Nanobody variants against an actinomycete carrier domain-containing protein

A small, mostly helical surface that mixes oily side chains with charged and polar ones poses a chemical problem: a binder must cover the oily parts while finding partners for any polar groups it shuts away from water. Here that surface belongs to a carrier domain-containing protein from Actinomycetes, and the binder is a nanobody. All structures and effects come from computing and comparing predicted interfaces, not from measurement.

Target sequence: METPDVRAVVTGITAEVLGVDPAALHSTNALTDLPTFSSFRIVEIVERVEEELDTEVEASELTPDNLSRLDTLTALFERTLRTSGVPG

Starting nanobody: EVQLVESGGGLVQPGGSLTLSCAASGSIAGMELLAWYRQAPGKKRELVAGIDPRGDADYMDSVKGRFTISRDNAKNSVYLQMNSLRAEDTAVYYCTAFRFSRILVYLLQYWGQGTLVTVSS

Computed backbone of the complex, before any changes:
């Protein structure tokens, strides 16, 4: 109940920042293939998701593999929340 | 190791213009994103503008059309031209750099003291 839907948050913010329909995100192999992708936009996405989830990704986890795909980006935030140490 | 130093802030009237400069003490050629952030009193910092190695620029929506970021790799510098300034643009502006690698995205990020921009009538 208190656990956020990380996939929905990441998908929604990514779609909004890149200016694309969520369906376009699911049909792409990598975010870097989308015409609106840029280094600025991926930084923006990460920072907005961190703010929404009230968390901070470890610097060692900010890798091209983790940031280049919707599924790996979602998994990154899922494990970040697990390691952020909210007891209970 | 790269150090970034911001300059060019000041007091300006609404509708005015300022140019911010950021000088790097080392090479910026390998940086995947050079960016300006700002932080208004009592608010979280926000990403304002960025420029990649090819010179392609991106902006937050509220400054698009008013601000222009540019870079000069030979001078290891990045600039932010701010036009049509508004009271809500009042903030400390920070320059930062991001190196994206096959291992780490944020290998180098530096926050200087910043440069204060005050837009006041």
């Amino acid at each position: 109940m208190e656990t956020p839907d990380v996939r929905a948050v990441v998908t929604g913010i990514t779609a909004e920042v890149l200016g694309v329909d969520p369906a376009a995100l699911h049909s792409t192999n990598a975010l870097t293939d989308l015409p609106t992708f840029s280094s600025f936009r991926i930084v923006e996405i990460v920072e907005r998701v961190e703010e929404e989830l009230d968390t901070e990704v470890e610097a060692s986890e900010l890798t091209p593999d983790n940031l280049s795909r919707l599924d790996t980006l979602t998994a990154l935030f899922e494990r970040t929340l697990r390691t952020s140490g909210v007891p209970g | 190791e790269v150090q970034l130093v911001e300059s060019g802030g000041g007091l300006v009237q609404p509708g005015g213009s300022l140019t911010l400069s950021c000088a790097a003490s080392g090479s910026i050629a390998g940086m995947e994103l050079l960016a300006w952030y700002r932080q208004a009193p009592g608010k979280k910092r926000e990403l304002v503008a960025g420029i990649d190695p090819r010179g392609d620029a991106d902006y937050m929506d509220s400054v698009k059309g008013r601000f222009t970021i540019s870079r000069d790799n030979a001078k290891n510098s990045v600039y932010l031209q701010m036009n049509s300034l508004r009271a809500e643009d009042t903030a400390v502006y920070y320059c930062t750099a991001f190196r994206f690698s096959r291992i780490l995205v944020y290998l180098l990020q530096y926050w200087g003291q910043g440069t204060l921009v005050t837009v006041s009538s």

Numbering is sequential along each chain and follows no antibody scheme. Each change is made to the working design, the best nanobody so far.

Is E32R, in CDR1, tolerated without loss of predicted affinity?

Result: No, a large loss is predicted. E32 only grazes target S39, and with arginine there the nanobody cannot be placed reliably. The reversed charge or the longer polar side chain may be responsible.

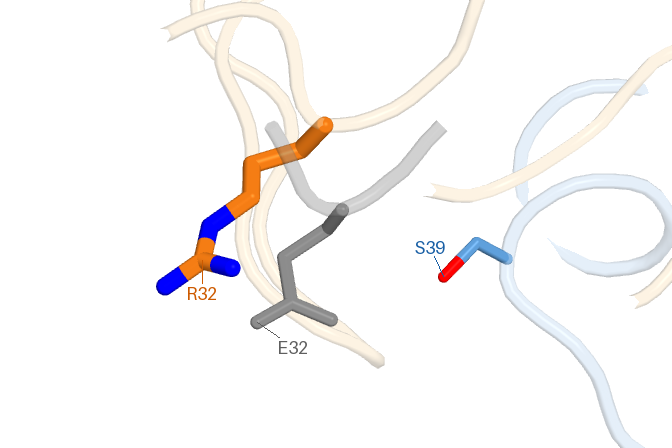
E32R is shown beside target S39, with the old side chain gray, the new one orange and the target blue. The close-ups each come from a single predicted structure, whose polar contacts are dashed; some don't hold up in repeat predictions, and the text doesn't count them.

How does E32W stack up against the working design on binding?

Result: Far ahead of it in the prediction. Where glutamate hardly reaches the target, tryptophan packs against target S39, I42 and V43 and hydrogen-bonds to S39, including through backbone. In CDR3, F100 gains contact with target T63 and P64, and Y106 with target A59. The broad ring probably covers a nonpolar patch of helix and helps seat the neighboring loop. E32W is carried forward.

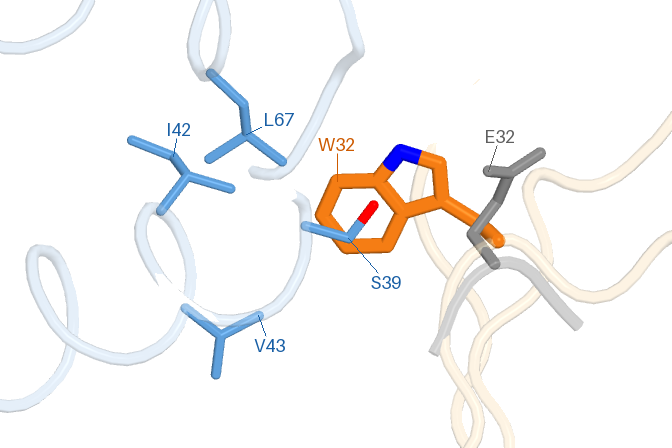
E32W is shown with target S39, I42, V43 and L67.

In which direction does W32H push binding?

Result: Steeply downward, as modelled. Histidine merely brushes target S39, and the nanobody shifts. Binder K44 and V105 pick up target E51 and P64, respectively, but the contacts just gained by F100 and Y106 disappear. A smaller, more polar ring apparently cannot cover the same patch.

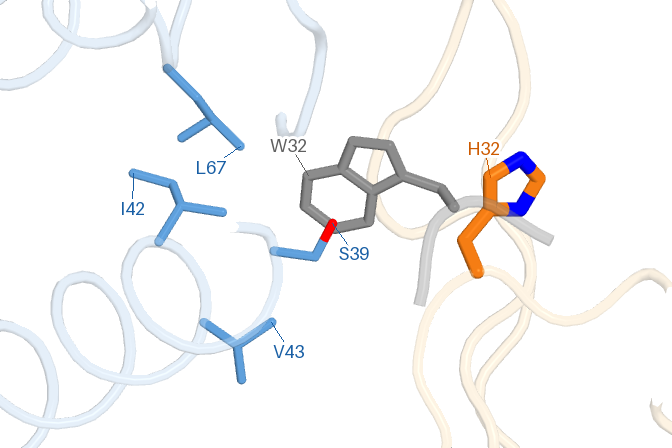
W32H is shown with target S39, I42, V43 and L67.

How would you describe the impact of D58L, in CDR2, on binding?

Result: Strongly negative, by prediction. D58 hydrogen-bonds to target S38, rests against F40 and forms a salt bridge with R41. Leucine branches similarly but can make neither polar interaction, which may explain why no dependable complex emerges.

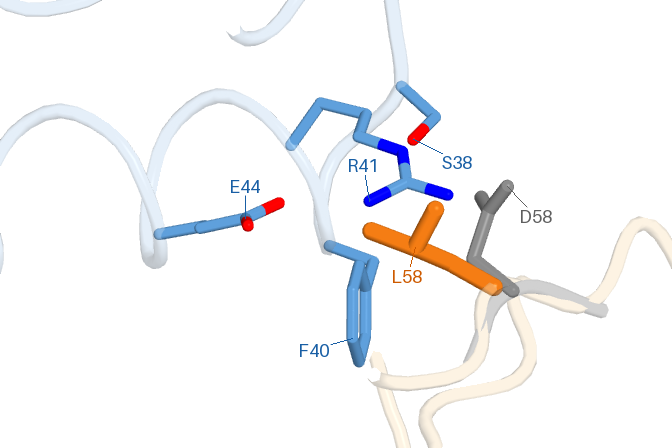
D58L is overlaid on the earlier design's pose, with target S38, F40, R41 and E44.

Is D58W tolerated without loss of predicted affinity?

Result: No, computed affinity falls sharply, and the binding arrangement becomes uncertain. Tryptophan could in principle lie against target F40, but it adds bulk and removes the charge that pairs with target R41.

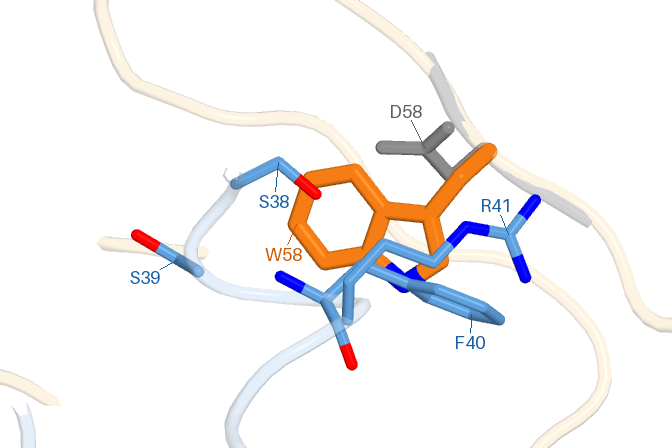
D58W is overlaid on the earlier design's pose, with target S38, S39, F40 and R41.

How does Y59V, in CDR2, compare with the working design on binding?

Result: Far behind it, as predicted. In the working design Y59 only skims target F40 and R41. Valine skims F40 alone, while binder M60 comes to rest on target F40 and E44. These small differences do not explain so large a loss.

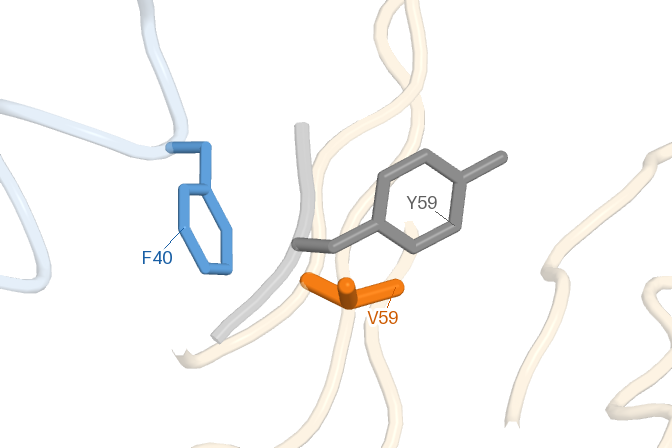
Y59V is shown with target F40.

In which direction does Y106S, in CDR3, push binding?

Result: Downward, in the prediction. Tyrosine lies against target A59 and S60, whereas serine keeps only S60. The short side chain probably covers too little of this edge of the site.

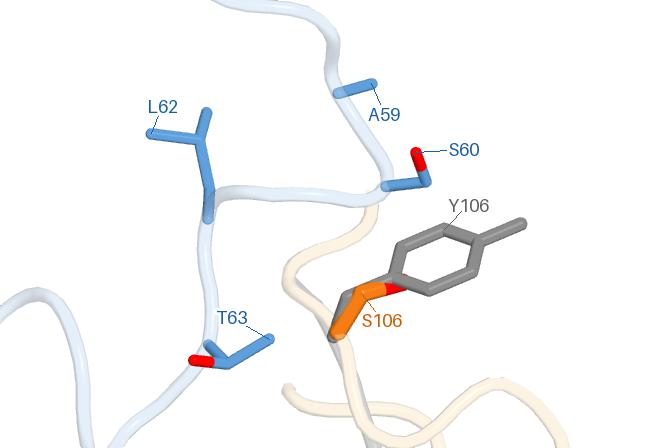
Y106S is shown with target A59, S60, L62 and T63.

What is the impact of D58T on binding?

Result: It is predicted to be very negative. No trustworthy placement is found. Threonine's hydroxyl could offer target S38 a hydrogen bond but cannot replace the salt bridge to target R41, so polarity alone seems insufficient.

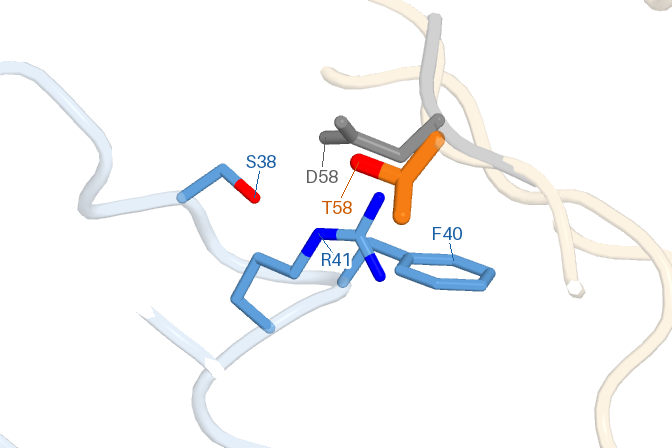
D58T is overlaid on the earlier design's pose, with target S38, F40 and R41.

Can the nanobody take D58M without losing predicted affinity?

Result: No, the expected loss is large. Aspartate's contacts with target S38, F40 and R41 give way to an uncertain complex. Methionine is flexible but, like the other replacements here, uncharged, which points to a need for the carboxylate.

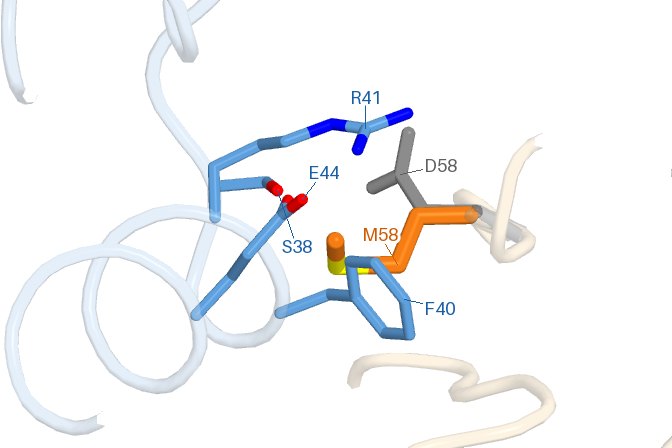
D58M is overlaid on the earlier design's pose, with target S38, F40, R41 and E44.

How does G50M, in CDR2, stack up against the working design?

Result: Far behind on computed binding. Glycine sits just within reach of target F40, and the methionine variant has no reliable docking position. The absence of a side chain probably leaves room for the target's ring.

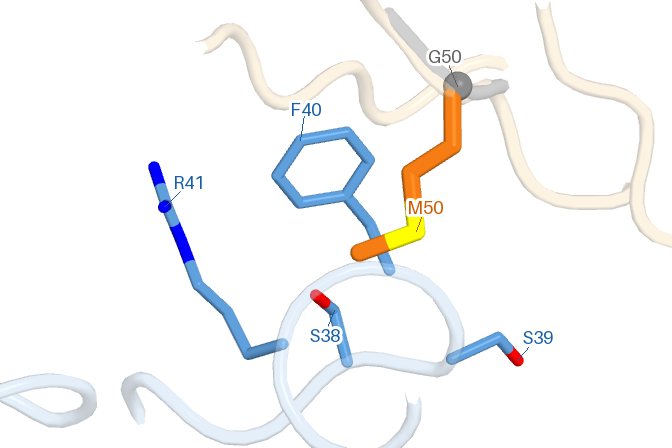
G50M is overlaid on the earlier design's pose, with target S38, S39, F40 and R41.

Which way does W32Q push binding?

Result: Sharply downward, as computed. Glutamine retains only a light touch on target S39, without tryptophan's hydrogen bonds or packing. The nanobody moves, and binder Y37, L47 and F100 lose their packing against target E47, E44 and T63, respectively. The ability to hydrogen-bond appears to be no substitute for a large ring.

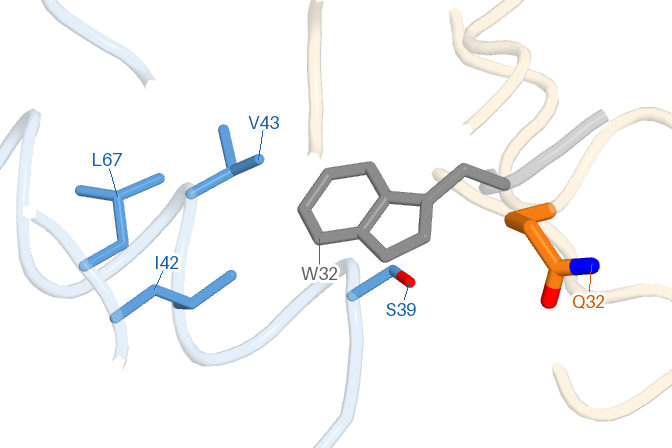
W32Q is shown with target S39, I42, V43 and L67.

How would you describe the impact of Y59L on binding?

Result: Heavily negative, in the prediction. Leucine leaves the complex poorly defined, which tyrosine's faint contacts with target F40 and R41 do not account for. Since valine also fares badly, tyrosine may support the nanobody's own local structure.

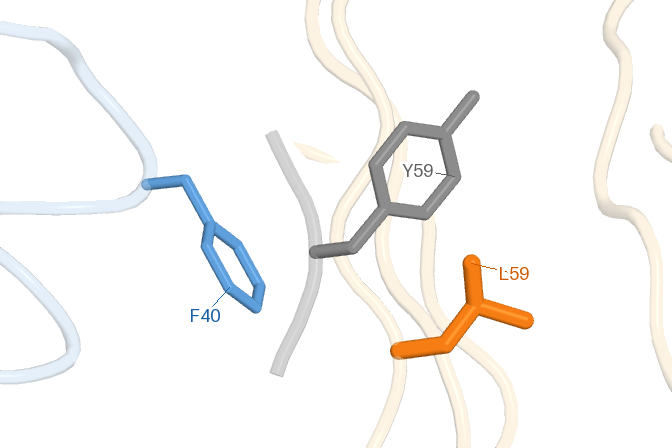
Y59L is shown with target F40.

Is L33A, in CDR1, tolerated without loss of predicted affinity?

Result: No, modelled affinity drops a long way. L33 presses against target S39 and F40, and the alanine variant finds no convincing fit. A lone methyl group likely leaves a gap against this helix.

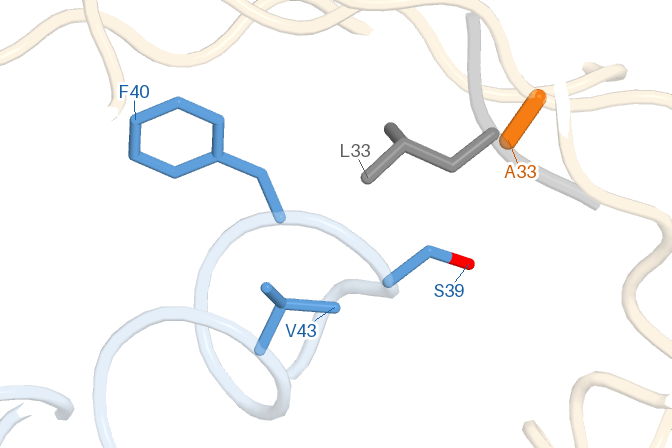
L33A is overlaid on the earlier design's pose, with target S39, F40 and V43.

How does V105G, in CDR3, compare with the working design?

Result: Ahead of it on predicted binding. Valine and glycine both make only glancing contact with target T63 and P64, so the contacts do not explain the gain. Glycine may let the loop bend more comfortably. V105G joins E32W in the working design.

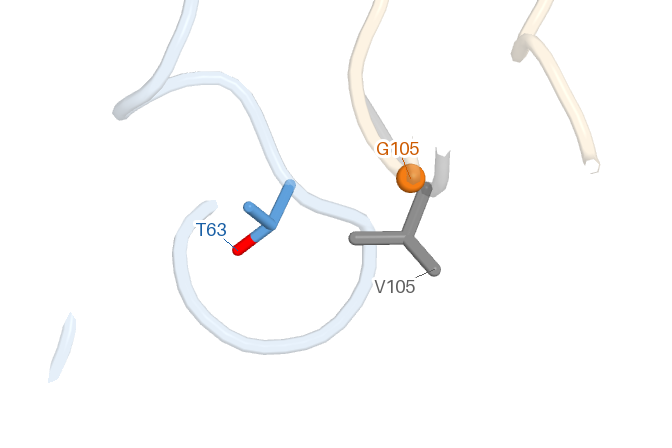
V105G is shown with target T63.

In which direction does L33P push binding?

Result: Far downward, by prediction. L33 now lies against target S39, F40 and V43, while proline yields no credible complex. Proline has less reach than leucine and may also distort the backbone beside binder W32.

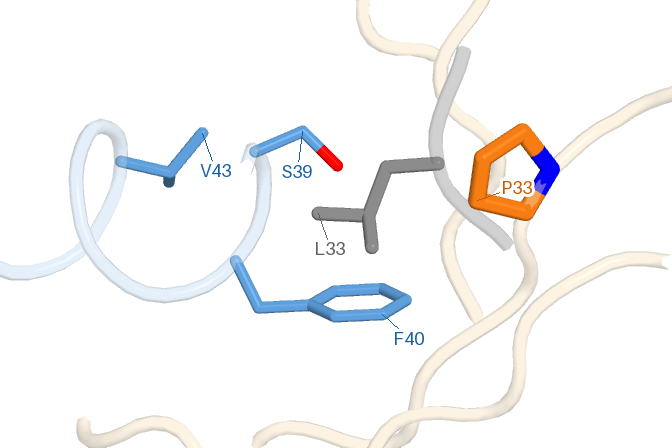
L33P is shown with target S39, F40 and V43.

What impact does L107G, in CDR3, have on binding?

Result: A large negative one is predicted. The backbone-to-backbone hydrogen bond from position 107 switches from target L62 to A59. Binder F100 also loses its packing against target L67, and Y106 against target A59. Leucine's side chain may keep the loop aligned with the target.

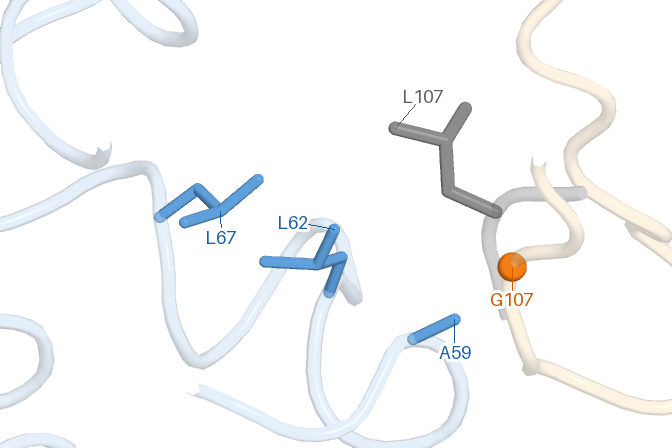
L107G is shown with target A59, L62 and L67.

Is L33Q tolerated without loss of predicted affinity?

Result: No, a steep fall is expected. Leucine's packing against target S39, F40 and V43 gives way to an unreliable placement. Glutamine has comparable size but a polar tip, so together with alanine and proline it suggests that both reach and nonpolar character matter.

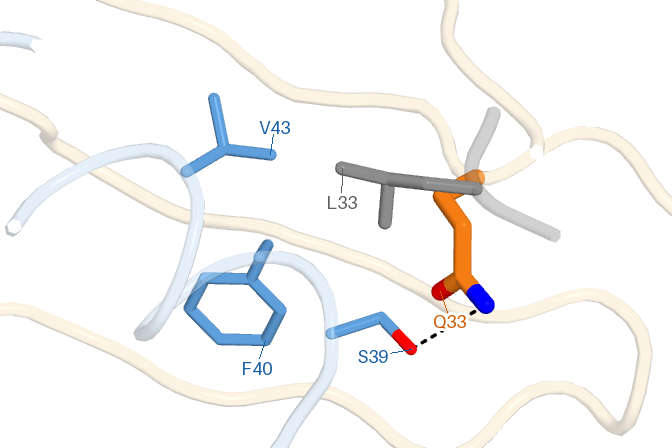
L33Q is shown with target S39, F40 and V43.

The best design overall carries E32W and V105G. It ranks far above the start on predicted binding, and its interface is modelled with confidence.

Final nanobody: EVQLVESGGGLVQPGGSLTLSCAASGSIAGMWLLAWYRQAPGKKRELVAGIDPRGDADYMDSVKGRFTISRDNAKNSVYLQMNSLRAEDTAVYYCTAFRFSRILGYLLQYWGQGTLVTVSS

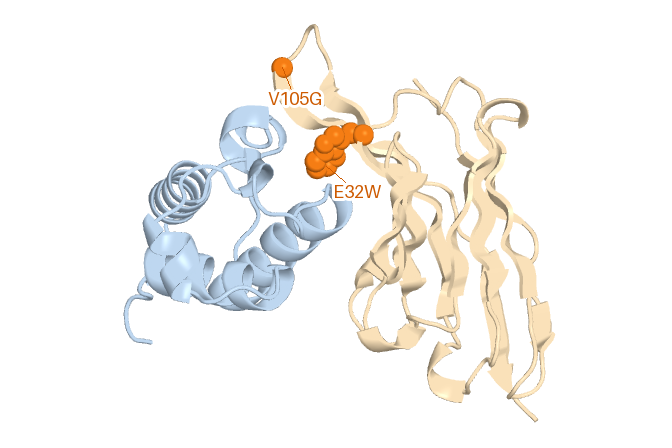
The whole final complex shows the target in pale blue and the nanobody in pale orange, with orange spheres marking E32W and V105G.

The predictions favor a binder that covers the target helix from S39 to V43 with a large aromatic ring at binder position 32 and a nonpolar leucine at 33. Alongside, they favor aspartate at 58 to meet target S38 and R41, glycine at 50 next to target F40, and tyrosine at 59. In CDR3 they prefer glycine to valine at 105, tyrosine at 106 against target A59 and S60, and leucine at 107, whose backbone pairs with target L62. Binder Y37, K44, L47, F98 and F100 also contact the target, though no variant tests them.

They disfavor smaller polar or charged residues at binder position 32, short or polar ones or proline at 33, bulk at 50, loss of the negative charge at 58, aliphatic replacements at 59, and trimming the side chains at 106 or 107.